Designing a minibinder against a Cyanovirin-N domain-containing protein

The target is a Cyanovirin-N domain-containing protein from Didymosphaeriaceae.

Target sequence: MRTTLLLLSTLVAIGFATPVQQAPQPPVSCTGNQKENILVSHDYKFSPTSDTYEICNGLCFDFPAEYNNSISAIDPNDHATQTCTLYECRAGGAGAVVIGNSRVNDLRTLVPNLDKQASSILCSWTG

Starting binder: DLLMELLREFNPKFSERALESMRKQALENPENFLKFMEINFKHLKSLEDWEEFKKIFEEIIKKQ

Co-folded model of the target and the binder:
């Protein structure tokens, strides 16, 4: 039992060591502490693959074509003061769903269901 | 459909697909649905809009 638990922890640790790739994106306009990463995936629970995008504090980020209307999991990074809103429409248009700073393993759990429908995200934080 | 009319009135910027998913989620698990709606209303609209929406929603569901 203890050995089995350690093996499971080791397997999870090996999975965490798998690099998360930076997805192609236009350069962001912000620098320093106004810049953060978000994690996105086409797959529920971010498995087997995930990618990151850089975003700017207070600016709406339109997902590039690779991830537009194709996200099933998203993690807006664990920043204590971060508040994020997902949108059905680009440029923070229609279809807003507040996700705060919460990791969402399955966009089907959002109300409304935004699985493979999110087009943009707006995150803001203090700092 | 009173539920769809309520959803459209308070969420006029959602697509029909999104409104239909909300209707389904509201009927399947009203308590969970209201938890999400409370968060959205408080951040994006107002506490007053939330209280009005919740009251009308509960009246509609009670008739079901």
């Amino acid at each position: 039992m203890r050995t089995t638990l350690l093996l499971l922890s080791t397997l999870v640790a090996i999975g965490f060591a798998t690099p998360v790739q930076q997805a192609p994106q236009p350069p962001v306009s912000c620098t320093g502490n106004q810049k953060e990463n978000i994690l996105v995936s086409h797959d529920y629970k971010f498995s087997p693959t995930s990618d990151t995008y850089e975003i700017c504090n207070g600016l709406c980020f339109d997902f590039p074509a690779e991830y537009n209307n194709s996200i099933s999991a998203i993690d807006p990074n664990d920043h204590a003061t971060q508040t994020c809103t997902l949108y059905e429409c680009r440029a923070g248009g229609a279809g807003a769903v507040v996700i705060g700073n919460s990791r969402v393993n399955d966009l089907r759990t959002l109300v409304p269901n935004l699985d493979k429908q999110a087009s943009s995200i707006l995150c803001s934080w203090t700092g | 459909d009173l539920l769809m009319e309520l959803l459209r009135e308070f969420n006029p910027k959602f697509s029909e697909r999104a409104l239909e998913s909300m209707r389904k989620q509201a009927l399947e698990n009203p308590e969970n649905f209201l938890k999400f709606m409370e968060i959205n209303f408080k951040h994006l609209k107002s506490l007053e809009d939330w209280e009005e929406f919740k009251k009308i929603f509960e009246e509609i569901i009670k008739k079901q």

Every structure here is predicted, and every verdict on binding is computed from those structures rather than measured.

Q: What does S15D/F36Y do, changing the binder's loop and third helix?

A: The result is a far poorer predicted binder, so the starting design remains the incumbent. Binder Ser15 normally hydrogen-bonds to target Glu88, while Phe36 rests against target Leu110 and Val111. The variant cannot be placed reliably. Repulsion between Asp15 and target Glu88 is plausible, but only an inference.

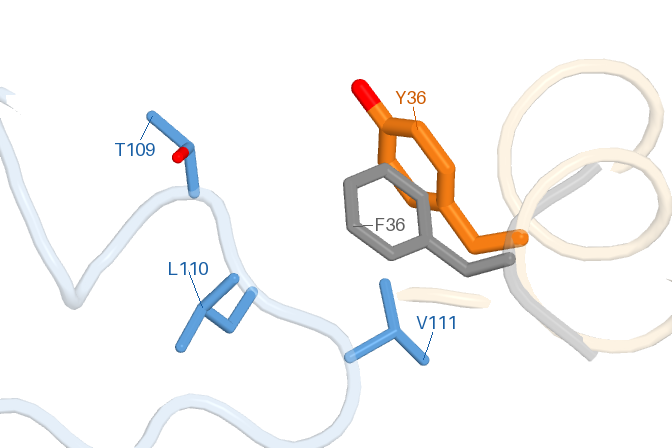
F36Y overlaid on the earlier pose near target Thr109, Leu110 and Val111, with the old side chain gray, the new one orange and target residues blue. These views use one predicted model apiece and draw its polar contacts as dashes; the text goes by what most predictions agree on, which may be fewer bonds.

Q: How about F14R/M22L, in the loop and second helix?

A: This is computed to be highly unfavorable. Binder Phe14 covers target Gly95, Ala96, Val97 and Pro112, and Met22 meets the same proline. No dependable arrangement emerges afterward. A charge may suit this nonpolar patch poorly, though either replacement could be responsible.

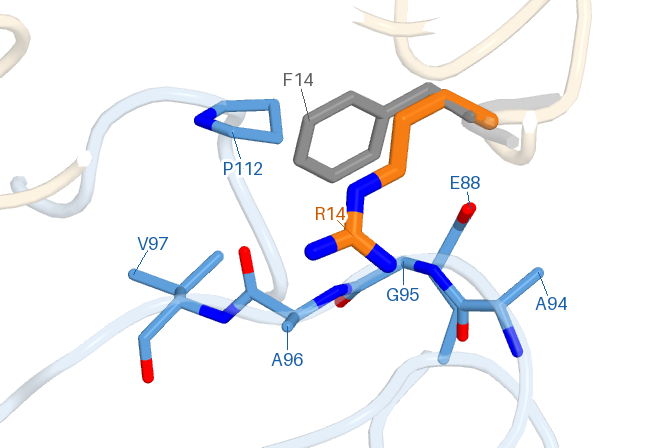
F14R overlaid on the earlier pose, near target Gly95, Ala96, Val97 and Pro112.

Q: What follows from S15N/R17D, where the loop enters the second helix?

A: We expect a much weaker binder. In the incumbent, Ser15 bonds to target Glu88, while Arg17 bonds to the backbone of target Asn113 and leans on Gln117. The variant's placement is uncertain, but aspartate lacks arginine's reach and hydrogen-bond donors, which may matter.

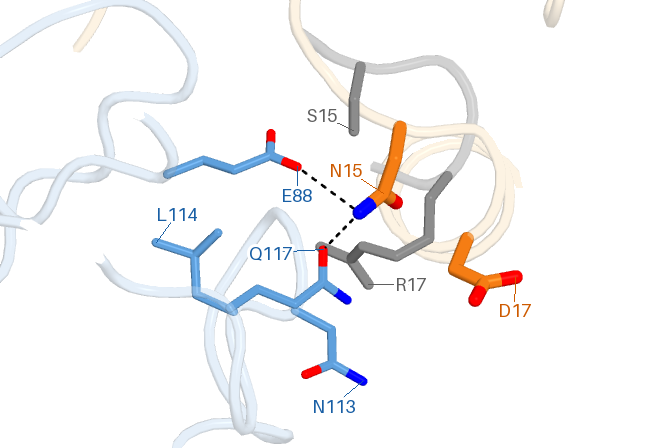
S15N/R17D with target Glu88, Asn113, Leu114 and Gln117.

Q: And R17I/L44I, in the second and third helices?

A: Predicted binding is far poorer. Binder Ile17 loses the bond to target Asn113 and only grazes Gln117, whereas Ile44 keeps leucine's contacts with target Ala96 and Val98. That points toward the missing arginine without isolating it.

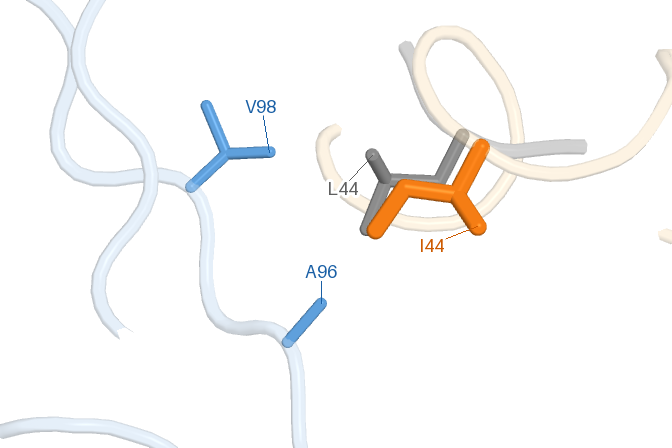
L44I beside target Ala96 and Val98.

Q: What happens with A18M/S21F, both in the second helix?

A: The pair is computed to be strongly unfavorable. Binder Ala18 sits against target Pro112, and Ser21 bonds to the backbone of target Asn113. No convincing complex is predicted for the variant; the larger side chains may crowd this spot, and phenylalanine has no hydroxyl to offer.

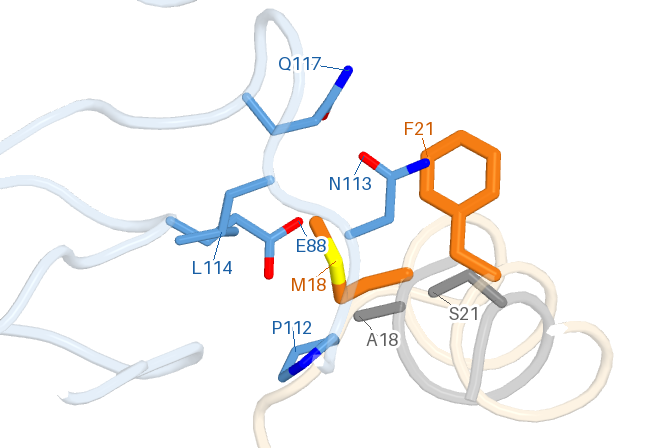
A18M/S21F near target Glu88, Pro112, Asn113 and Gln117.

Q: How does K13M/F14Y fare in the loop?

A: Predicted binding is about the same, and the incumbent stays. Binder Met13 keeps contact with target Ala94 and adds a backbone-to-backbone bond with Gly95. Tyr14 trades contact with target Val97 for a bond to the Ala96 backbone. Elsewhere, binder Asn40 gains a bond to the target's Val111 backbone, while Ser15 loses its backbone bond to target Glu88. Extra hydrogen bonds need not bring a gain.

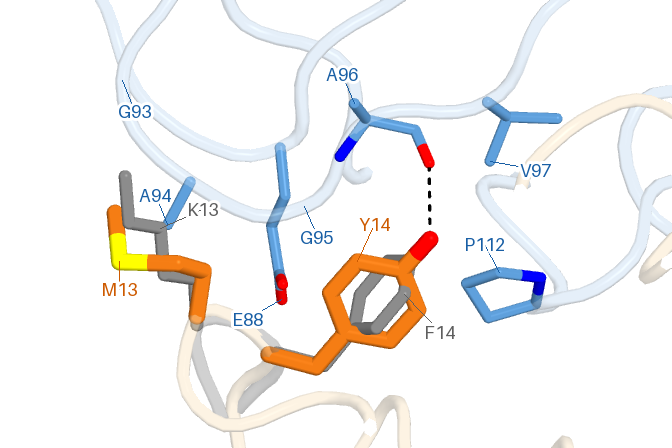
K13M/F14Y with target Ala94, Gly95, Ala96, Val97 and Pro112.

Q: What about F36Y/H43Y in the third helix?

A: This is computed to be roughly neutral and is not kept. Binder Tyr36 retains target Val111 but loses Leu110, and Tyr43 meets target Val98 as histidine does. Since F36Y is tolerated here, S15D becomes the likelier cause of the first step's decline.

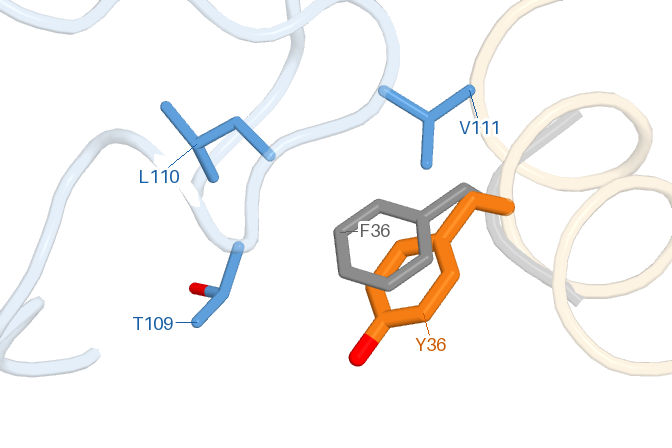
F36Y beside target Thr109, Leu110 and Val111.

Q: Staying in that helix, what does F33E/I39V do?

A: It yields a far poorer predicted binder, with no trustworthy placement. The incumbent's Phe33 and Ile39 lie against target Val111 and Val98, respectively. Charging one side chain and shortening the other probably erodes this hydrophobic packing.

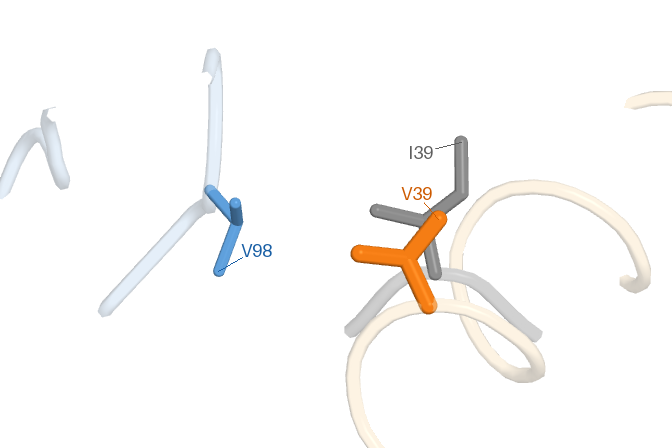
I39V overlaid on the earlier pose beside target Val98.

Q: Back in the loop, what comes of K13E/F14Y?

A: It is expected to be a stronger binder and becomes the incumbent. Binder Tyr14 again bonds to the target's Ala96 backbone, and the same shifts recur at binder Asn40 and Ser15. Glu13 only brushes target Ala94 and Gly95, where lysine rests on Ala94. Comparison with K13M/F14Y shows that glutamate is favored over methionine here, although the contacts do not explain why.

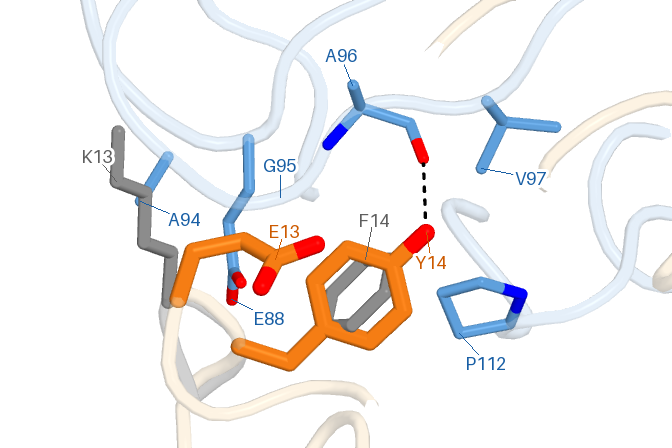
K13E/F14Y with target Ala94, Gly95, Ala96, Val97 and Pro112.

Q: What is the effect of K24E/F36K, in the second and third helices?

A: We get a better predicted binder, and both replacements carry forward. Binder Lys36 gives up target Leu110, keeps Val111 and bonds to the Thr109 backbone, while binder Met37 now also reaches Val111. Lysine's nonpolar stem and donor tip may suit this site. Binder position 24 has no lasting target contact before or after, but its contribution cannot be excluded.

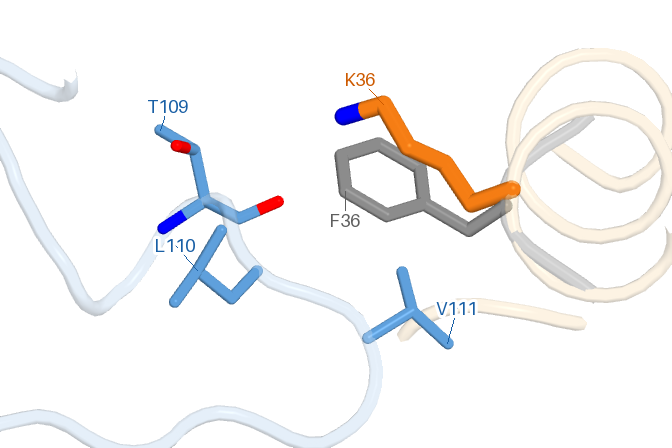
F36K beside target Thr109, Leu110 and Val111.

Q: How about A18S/N29D, in the second helix and the loop after it?

A: Expected binding hardly changes, so the incumbent stands. Binder Ser18 keeps target Pro112 and bonds to Glu88, but the incumbent's salt bridge from Arg17 to that glutamate disappears, perhaps cancelling the gain. Binder position 29 makes no steady contact either way.

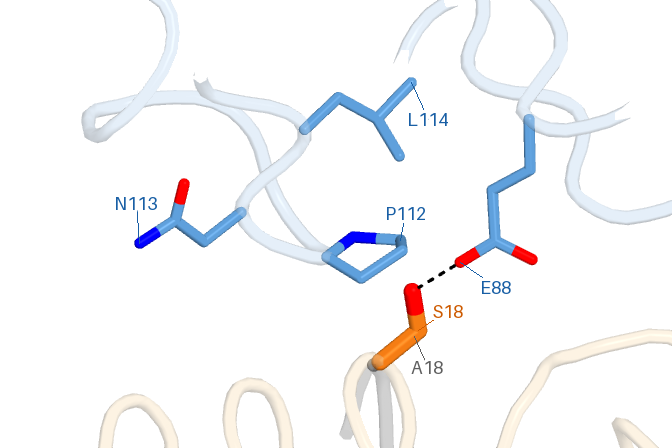
A18S near target Glu88, Pro112, Asn113 and Leu114.

Q: What does Y14L/S21V do to the loop and second helix?

A: A much weaker binder is expected, and its position on the target is unresolved. The incumbent's Tyr14 and Ser21 bond to the target backbone at Ala96 and Asn113. Neither new side chain can hydrogen-bond, which is a plausible explanation.

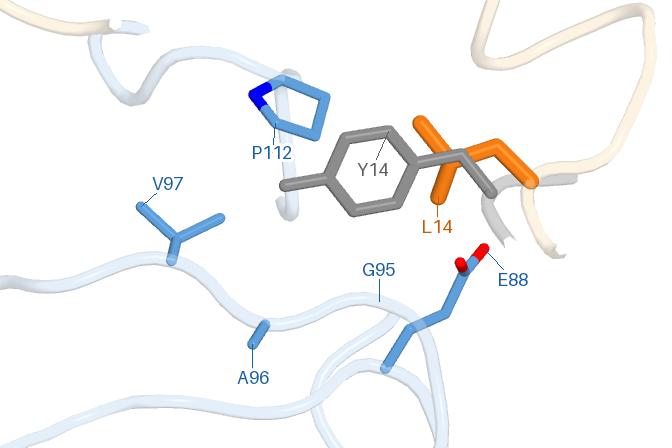
Y14L overlaid on the earlier pose, near target Gly95, Ala96, Val97 and Pro112.

Q: And E13W/M37D, in the loop and third helix?

A: This step is computed to be very unfavorable. Binder Trp13 exchanges packing against target Ala94 for a backbone bond with Gly95. Asp37 loses methionine's contact with target Val111, and binder Arg17 loses its salt bridge. An acid near that valine may be costly, though tryptophan could share the blame.

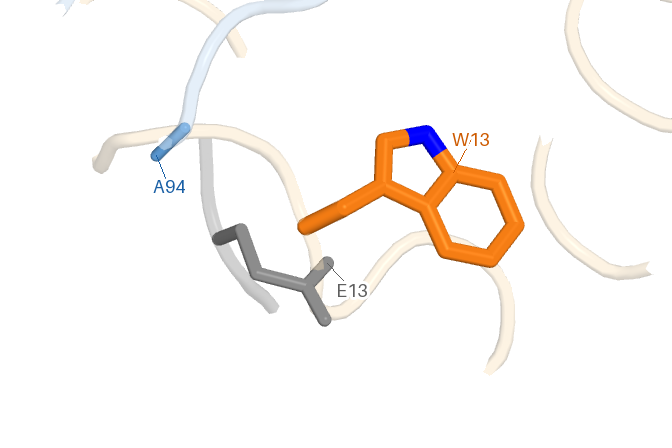
E13W beside target Ala94.

Q: Where does A18E/I39F lead, in the second and third helices?

A: To a far poorer predicted binder. Binder Glu18 still touches target Pro112 but presses its negative charge close to Glu88. The bonds from binder Ser15 to target Glu88 and from Arg17 to target Asn113 vanish. Since Phe39 preserves contact with target Val98, charge repulsion seems the likelier cause.

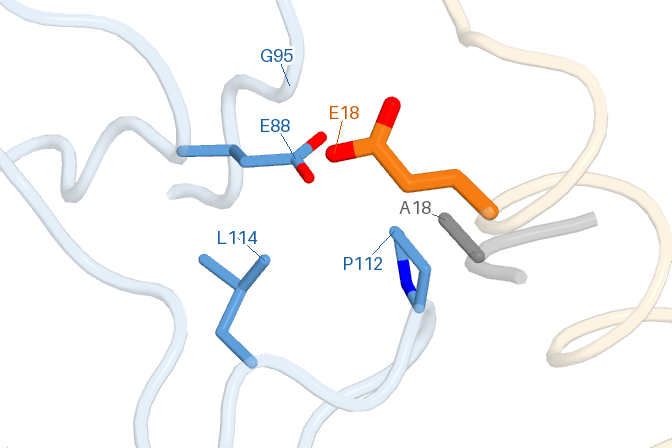
A18E with target Glu88, Gly95, Pro112 and Leu114.

Q: How does K35E/H43Y fare in the third helix?

A: It is computed to make little difference and is not adopted. Binder Tyr43 adds target Thr83 to its Val98 contact, while position 35 stays without a steady partner. Binder Lys36 loses its bond to target Thr109, possibly offsetting the added packing.

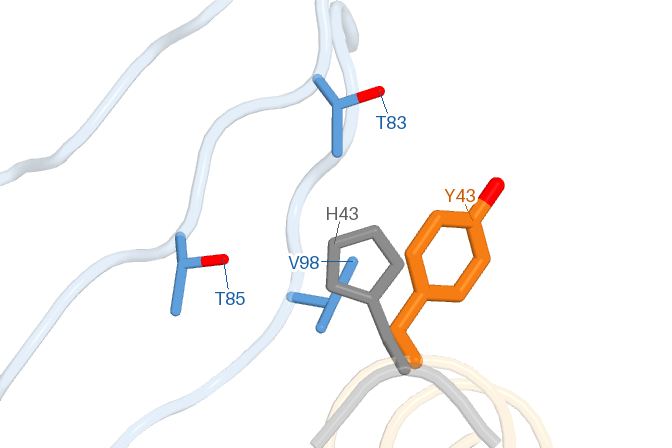
H43Y near target Thr83, Thr85 and Val98.

Q: What happens with Y14Q/N40Y, in the loop and third helix?

A: The variant is expected to be a weaker binder. Binder Gln14 keeps the bond to target Ala96 but leaves Pro112. Tyr40 gives up asparagine's bonds to the target backbone at Val98 and Val111 and settles against Ala96, which binder Leu44 no longer touches. Binder Lys36 also loses its hydrogen bond. Both lost packing and lost bonds may contribute.

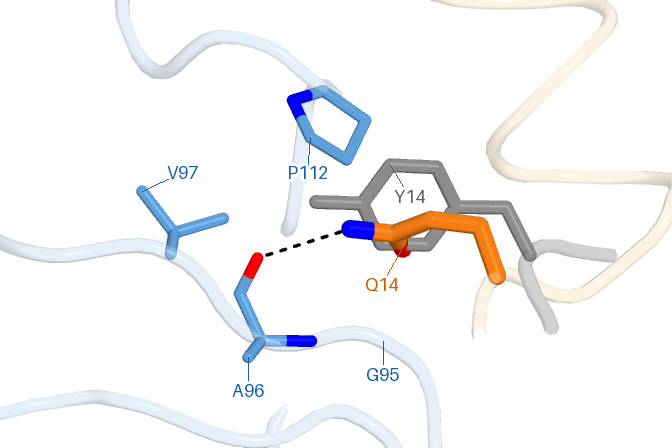
Y14Q with target Gly95, Ala96, Val97 and Pro112.

Q: In those same two regions, what does Y14R/K36E do?

A: Predicted binding is far weaker. Binder Arg14 keeps the target Ala96 bond and Pro112 contact but loses Gly95. Glu36 still meets target Val111 but drops the Thr109 bond, presumably because a carboxylate cannot donate to a backbone carbonyl. The two effects cannot be separated.

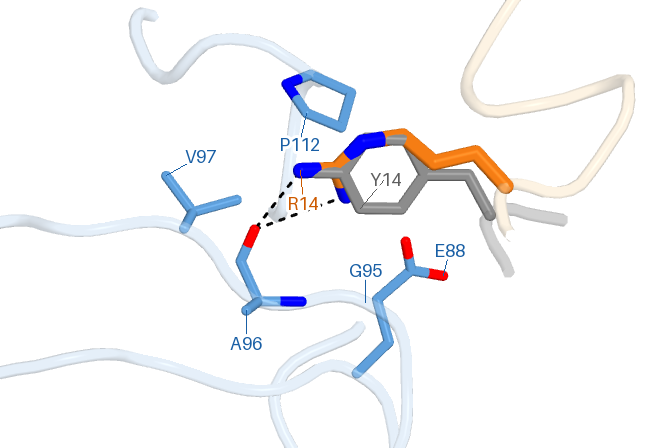
Y14R near target Glu88, Gly95, Ala96, Val97 and Pro112.

The best design overall carries K13E/F14Y/K24E/F36K and is a far better predicted binder than the start.

Final binder: DLLMELLREFNPEYSERALESMREQALENPENFLKKMEINFKHLKSLEDWEEFKKIFEEIIKKQ

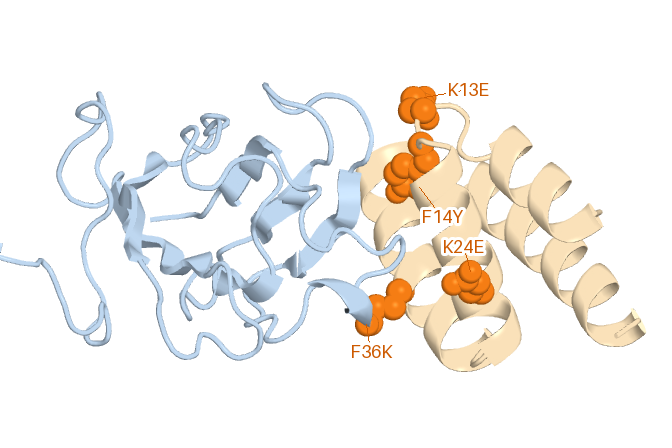
The final complex, with the target pale blue, the binder pale orange and the K13E/F14Y/K24E/F36K side chains as orange spheres.

The predictions favor a binder that covers the target's nonpolar side chains while hydrogen-bonding to the backbone beside them. Binder Ala18 and Met22 cover target Pro112, Phe33 and Met37 cover target Val111, and Ile39, His43 and Leu44 gather around target Val98. The backbone bonds come from binder Tyr14, Arg17, Ser21, Gln25, Lys36 and Asn40, all with donor side chains, while Ser15 and Arg17 engage target Glu88.

On the binder, the favored pairings are Glu13 with Tyr14 and Glu24 with Lys36. Position 18 appears to need a small side chain, whereas position 43 accepts histidine or tyrosine. Because the replacements come in pairs, the cautions are inferences: the predictions disfavor acids at binder positions 15, 17 and 18 near target Glu88, acids in place of binder Phe33 or Met37, and large or nonpolar substitutes for the binder's hydrogen-bonding Arg17, Ser21 and Asn40.